The target, a helix-turn-helix transcriptional regulator: MYKLKIKKYRMRKKLTEKELAHRIGISQNYYSELENGKYDIKLSVLCKIAKELRVKPNVLFEYKNSS

The starting minibinder, 94 residues long: NPGESPEDKAERAILKRIVNRVTKSEAALNAAFEIFLKQKGVPDDPDERAKAVADFMNALDLFWGDYEGEGDINTPDAVAFKTALRAVAAMMAQ

Predicted structure:
Amino acid sequence: MYKLKIKKYRMRKKLTEKELAHRIGISQNYYSELENGKYDIKLSVLCKIAKELRVKPNVLFEYKNSS
Amino acid sequence: NPGESPEDKAERAILKRIVNRVTKSEAALNAAFEIFLKQKGVPDDPDERAKAVADFMNALDLFWGDYEGEGDINTPDAVAFKTALRAVAAMMAQ
């Protein structure tokens, strides 16, 4: 099981959901769903978020072996 | 990484360029992920696919940005990732 940590890094950069969604070219509603725990994130979107937040993609989610 | 071989340094540089191209295209990136799944033999199971996303992104991290020499690019995951990215880059070049 993994969890998304996008909100944490967005807030550290002091960006609103609207601002970040606009920069990566998606709707704010779609972005809000992603940030609030949707696990079916598109890899291209994840990479765009990582570029905008200037972080490595792997810090945006925490994968765990929940076995 | 001072201990990294010249061959690995050169390969890392090539893959960084490929990753930069592929991550700009949703279709290319999705194709790379599907090839990666096939290379690793990942079952069609939501939890296994979610773990594979993490594995894919950990491998991608080896070639992200201007970071040099971080991580081993010859682990099984790294090799599967490089294979996938090279295949997609070849398709894009035609």
């Amino acid at each position: 099981m993994y969890k998304l940590k996008i909100k944490k890094y967005r807030m550290r950069k002091k960006l609103t959901e609207k601002e970040l969604a606009h920069r990566i070219g998606i709707s704010q509603n779609y972005y809000s769903e992603l940030e609030n725990g949707k696990y079916d994130i598109k890899l291209s979107v994840l990479c765009k978020i990582a570029k905008e937040l200037r972080v490595k993609p792997n810090v945006l989610f925490e994968y765990k072996n929940s076995s | 990484n001072p201990g990294e071989s010249p061959e690995d340094k050169a390969e890392r540089a090539i893959l960084k360029r490929i990753v930069n191209r592929v991550t700009k295209s949703e279709a290319a990136l999705n194709a790379a992920f599907e090839i990666f799944l096939k290379q690793k033999g990942v079952p069609d199971d939501p939890d296994e696919r979610a773990k594979a996303v993490a594995d894919f992104m950990n491998a991608l991290d080896l070639f992200w940005g201007d970071y040099e020499g971080e991580g081993d690019i010859n682990t099984p995951d790294a090799v599967a990732f490089k294979t996938a990215l090279r295949a997609v880059a070849a398709m894009m070049a035609q």

The site on the target includes helical residues L43, S44, C47, A50, K51, P57 and N58, loop residues K42, V55 and K56, and strand residues M1, F61 and Y63. All structures and binding outcomes here are computed, not measured. Each design is made from, and compared with, the best one so far, called the template. Mutations are always in the binder, and target residues are marked as such.

What is the predicted binding consequence of D61Y? Essentially unaltered binding. The aspartate's salt bridge to target K56 and contact with target N58 give way to a tyrosine lying against target K56 and P57. The new packing may offset the lost charge pair. The starting design remains the template.

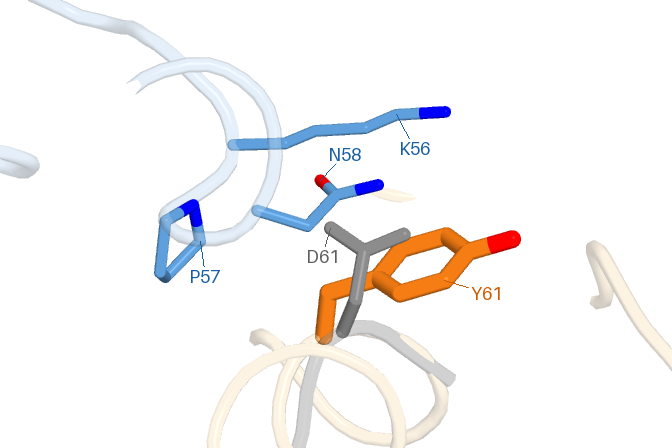
D61Y beside target K56, P57 and N58, with the old side chain gray, the new one orange and target residues blue. Dashes in these pictures mark polar contacts in a single prediction; the discussion ignores those that don't recur across predictions.

Is E26D/A54Q/W64F predicted to be a poorer binder than the template? No, a roughly equivalent one. D26 keeps the salt bridge to target K42, and Q54 hydrogen-bonds to target N58. F64 covers much of the tryptophan's patch, including target C47 and P57, but leaves target K56. Gains and losses could be cancelling, and the template stays.

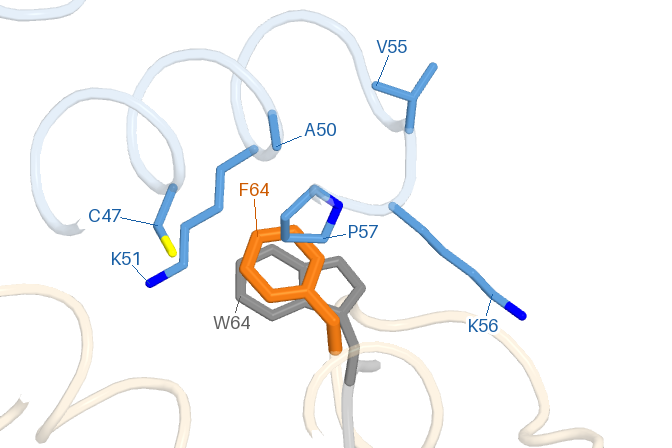
W64F among target C47, A50, K51, K56 and P57.

For predicted binding, is V53L/A54Q an upgrade or a downgrade? An upgrade, and the new template. L53 meets target L43 as the valine did, while Q54 keeps the alanine's contact with target Y63 but not with target F61. Longer side chains may fill this part of the interface better, though neither mutation can be credited alone.

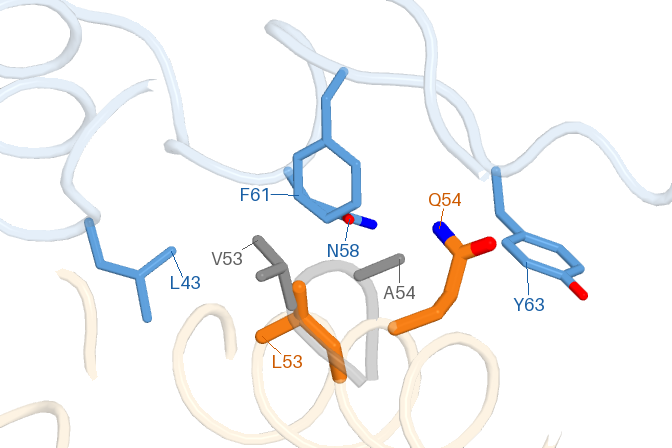
V53L and A54Q facing target L43, N58, F61 and Y63.

Up, down, or flat: predicted binding after M57T/Y67D? Up, so both are carried forward. T57 stays against target F61 and exchanges target P57 for target N58. D67 gives up the tyrosine's contacts with target V55 and K56. The contacts do not readily explain the gain, although added negative charge may suit this lysine-rich target.

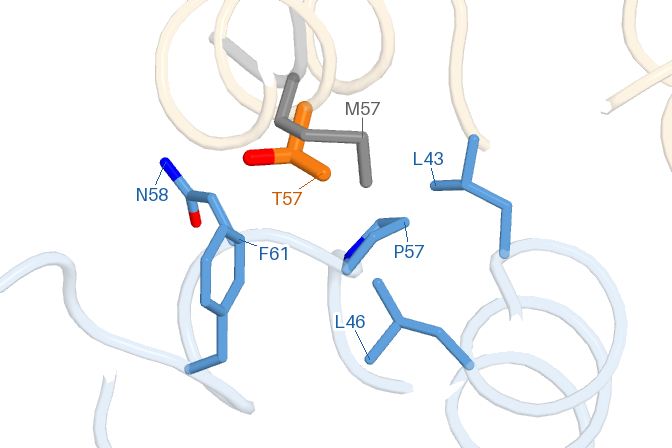
M57T near target P57, N58 and F61.

Is it true that L53E is expected to impair recognition of the target? True, and the leucine stays. L53 lies against target Y2, L43 and F61, whereas glutamate reaches only target L43. Binder D47 and A50 also lose hold of target Y63. A carboxylate is probably costly to bury among these hydrophobic side chains.

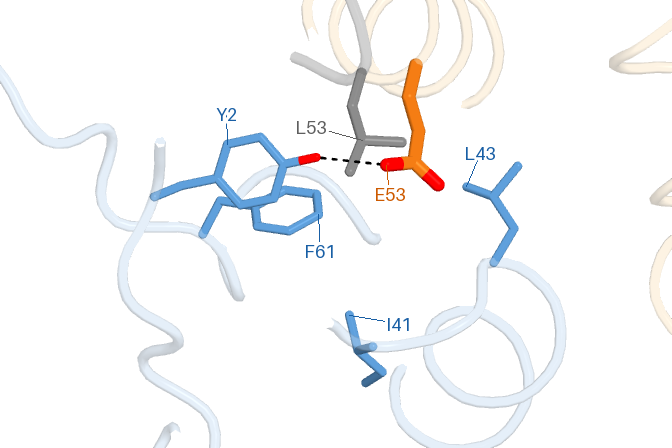
L53E with target Y2, I41, L43 and F61.

What does D47E do to modelled binding? It reduces it. D47 rests against target Y63 and hydrogen-bonds to both that residue and the backbone of target M1. Glutamate retains only the bond to the tyrosine. Since the charge is unchanged, the extra length is the likely problem, and the template keeps D47.

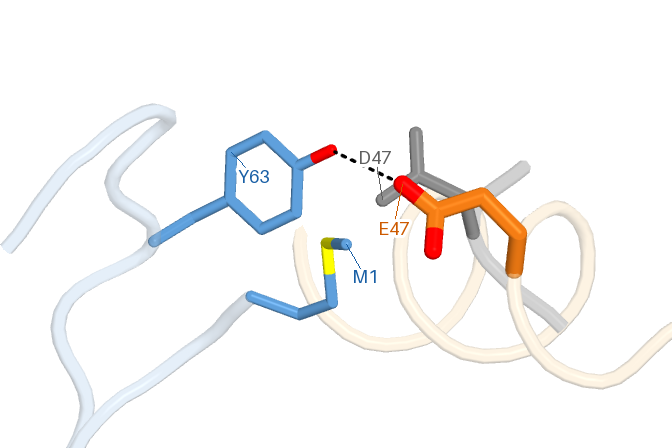
D47E beside target M1 and Y63.

Is N20E/A50F/W64Y a poorer predicted binder than the template? Yes, a far poorer one. In the template, N20 grazes target K51, binder A50 sits against target Y63, and W64 spreads over target C47, A50, K51, K56 and P57 while hydrogen-bonding to the backbone of target V55. The variant cannot be placed reliably. Crowding by F50 and loss of the tryptophan's broad ring are plausible causes, but neither is isolated.

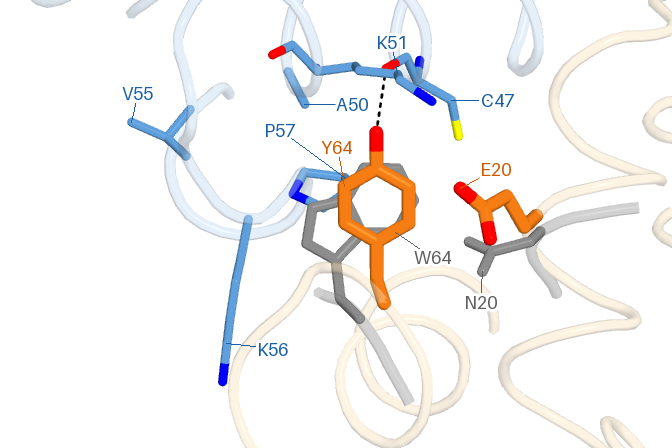
W64Y and N20E around target C47, K51, V55 and P57.

Is T57D/D61N a predicted upgrade or downgrade? A large downgrade. T57 touches target N58 and F61, and D61 hydrogen-bonds to target N58, but their replacements yield no dependable model of the complex. A charge beside the aromatic ring of target F61 may be unfavorable, though D61N could also contribute.

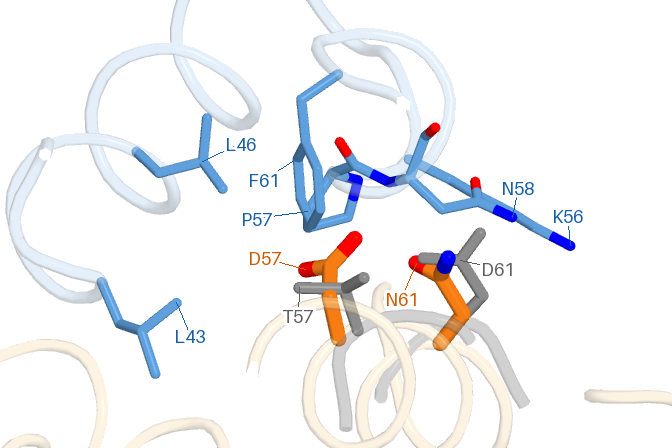
T57D and D61N near target K56, P57, N58 and F61.

Does computed binding go up, down, or stay flat after D61S? Up, and S61 joins the template. Serine preserves the aspartate's hydrogen bonds to the side chain and backbone of target N58, and its own backbone now bonds to target K56. A small hydroxyl may satisfy these partners while shedding water more easily than a carboxylate.

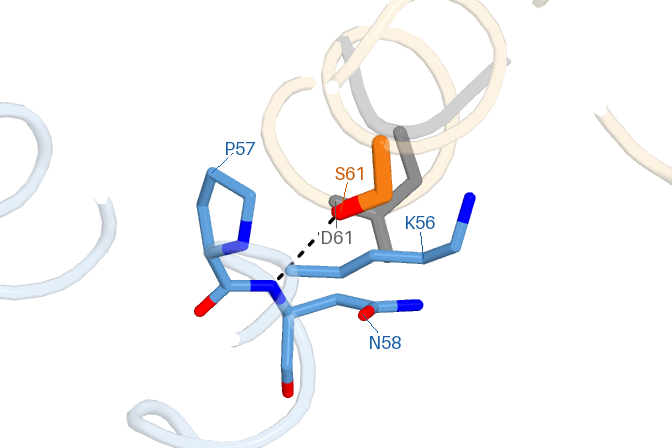
D61S with target K56, P57 and N58.

W64H/D67E is predicted to impair recognition: true? True, so neither is kept. E67 forms a salt bridge with target K56, which D67 only brushes. Histidine, however, loses the tryptophan's contact with target C47 and its hydrogen bond to the backbone of target V55. The smaller ring plausibly costs more than the charge pair returns.

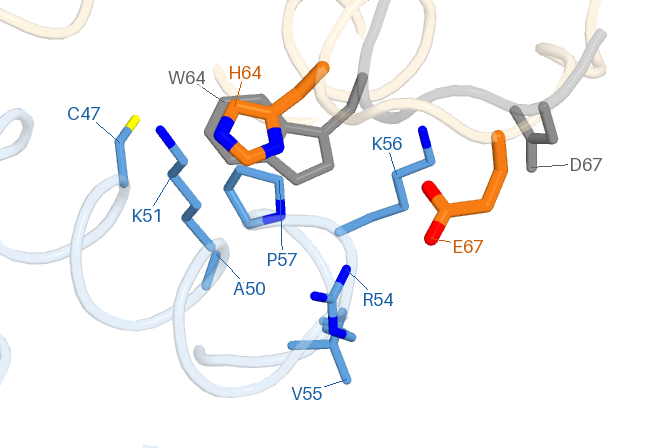
W64H and D67E near target C47, K51, V55 and K56.

What is the expected effect of F56D on binding? Greatly reduced binding. F56 lies against target L43, and with aspartate there the binder has no trustworthy placement. Swapping a large hydrophobic ring for a short charged group probably spoils this contact and may also unsettle the binder's own fold.

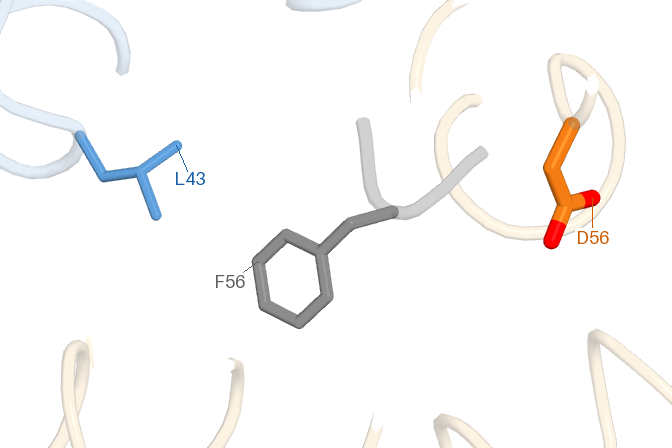
F56D beside target L43, with the variant laid onto the earlier design's pose.

Is T23I/S61R modelled as a poorer binder than the template? Yes, a poorer binder. I23 touches target C47 just as threonine does. R61 loses the serine's hydrogen bonds and brings a positive charge close to target K56. That makes arginine the likelier cause, although the mutations are not tested separately.

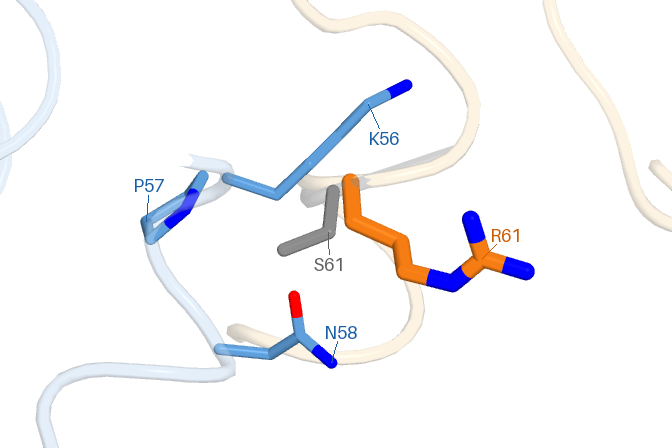
S61R next to target K56, P57 and N58.

For computed binding, is P46E/K51S/N58I an upgrade or a downgrade? A downgrade. E46 loses the proline's light touch on target M1, S51 loses the lysine's contact with target Y63, and I58 cannot make the hydrogen bond that links binder N58 to target N58. Binder D47 and A50 also part from target Y63, so several losses may add up.

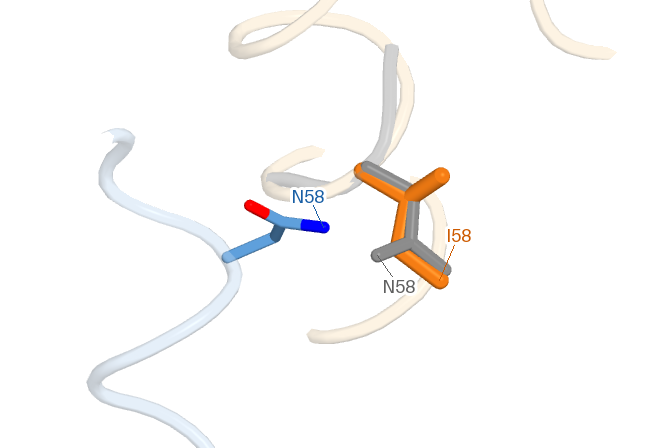
Binder mutation N58I opposite target N58.

Up, down, or flat: expected binding after E34D/T57M/P76E? Up, and this design becomes the template. The restored M57 keeps the threonine's contact with target N58 and adds target F61. Positions 34 and 76 make no lasting target contact before or after. Better packing may help, but an earlier design improves while losing this methionine, so indirect effects such as the added negative charge could matter too.

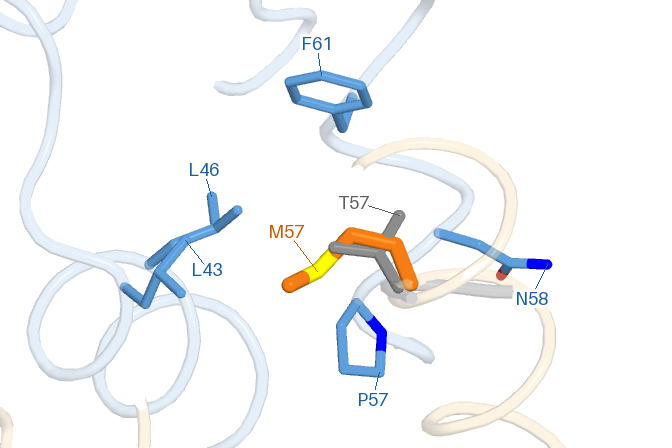
T57M among target L43, L46, P57, N58 and F61.

Is it true that K51M would impair modelled recognition? True, and the lysine stays. Both side chains lie against target Y63, but with methionine, D47 no longer packs against that ring and M57 leaves target N58. The direct contact does not explain the drop; the lysine may help to position its neighbors.

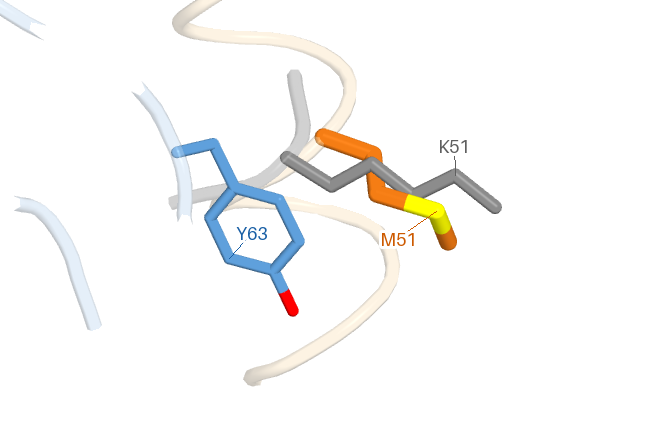
Binder mutation K51M beside target Y63.

What is the predicted binding consequence of E26V/S61E? Sharply reduced binding. In the template, E26 hydrogen-bonds to the backbone of target L43 and S44, and S61 to target N58. The variant has no reliable bound arrangement. A valine side chain cannot make those bonds, and glutamate may fit the serine's place poorly, but their shares of the loss are unknown.

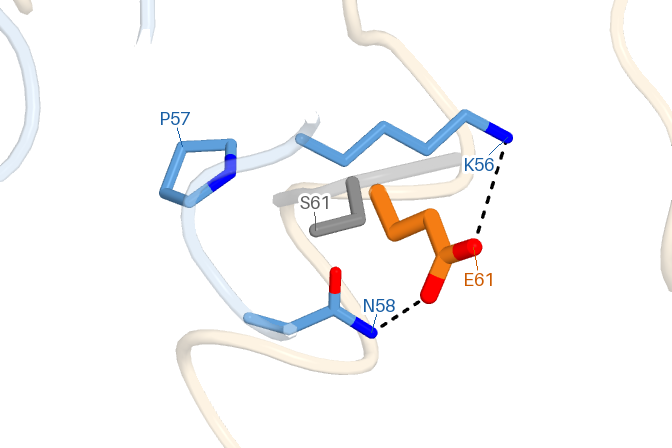
S61E near target K56, P57 and N58.

Is Q54I expected to be a poorer binder than the template? Yes, a poorer one. Q54 lies against target F61 and Y63 and hydrogen-bonds to the latter's backbone. Isoleucine touches target Y2 and Y63 but cannot form that bond, and binder D47 and A50 lose target Y63. Added hydrophobic contact apparently does not replace the polar anchor.

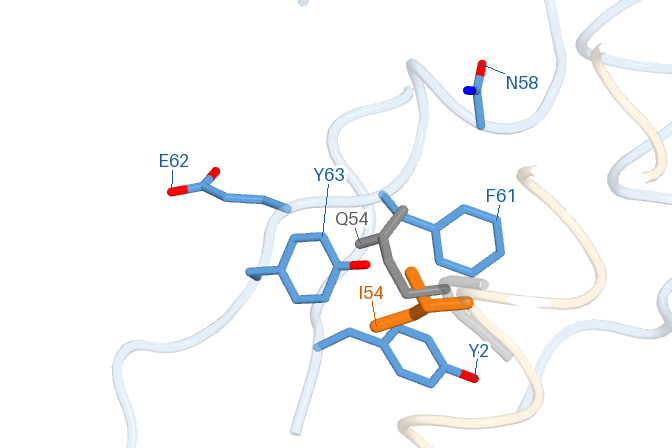
Q54I with target Y2, F61, E62 and Y63.

For modelled binding, is S25A/D47T/L53P an upgrade or a downgrade? A large downgrade. A25 loses a faint contact with target S44, T47 loses the hydrogen bond to target Y63, and P53 leaves target L43 and only skims target F61. Proline probably also distorts the binder's third helix, though its effect is not isolated.

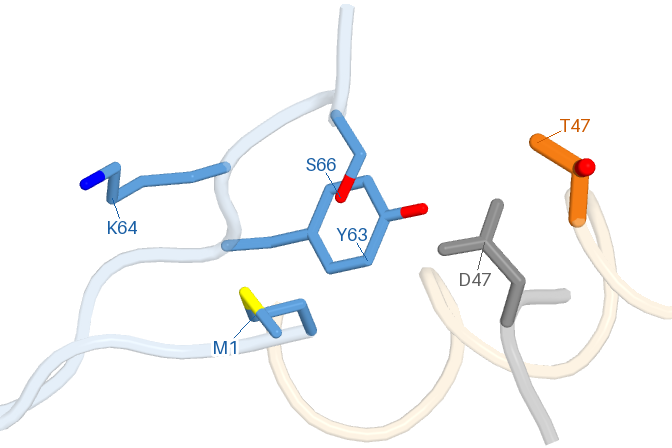
D47T near target M1, Y63, K64 and S66.

The best design overall is the template produced by E34D/T57M/P76E. It differs from the start by E34D/V53L/A54Q/D61S/Y67D/P76E and is predicted to bind far better, with a confidently modelled interface.

Its sequence: NPGESPEDKAERAILKRIVNRVTKSEAALNAAFDIFLKQKGVPDDPDERAKALQDFMNALSLFWGDDEGEGDINTEDAVAFKTALRAVAAMMAQ

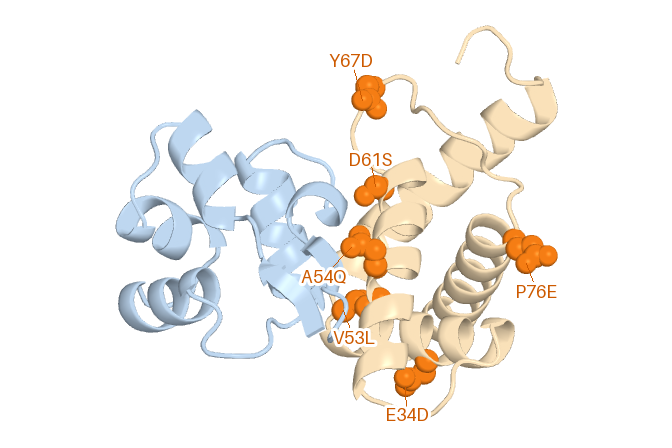
The whole final complex, target pale blue and binder pale orange, with side chains that differ from the start as orange spheres.

The predictions favor a binder whose third helix presents a hydrophobic center with polar anchors around it. L53 and M57 meet target L43 and F61, supported by L29 from the second helix, and F56 is worth keeping even though its direct contact comes and goes. Position 64 suits a large aromatic ring over target C47 and P57, with phenylalanine tolerated in one combination.

Around target Y63, the favored binder residues are a short acid at 47, lysine at 51 and a hydrogen-bonding glutamine at 54. Serine is the best residue tried at 61, facing target N58, and an acid at 26 supplies hydrogen bonds around target S44. The predictions disfavor acids at 53 or 56 and hydrophobic replacements at 51 or 54. On the weaker evidence of combined mutations, they also argue against proline within the third helix, a positive charge beside target K56, and giving up the hydrogen bonds at binder positions 26 and 58.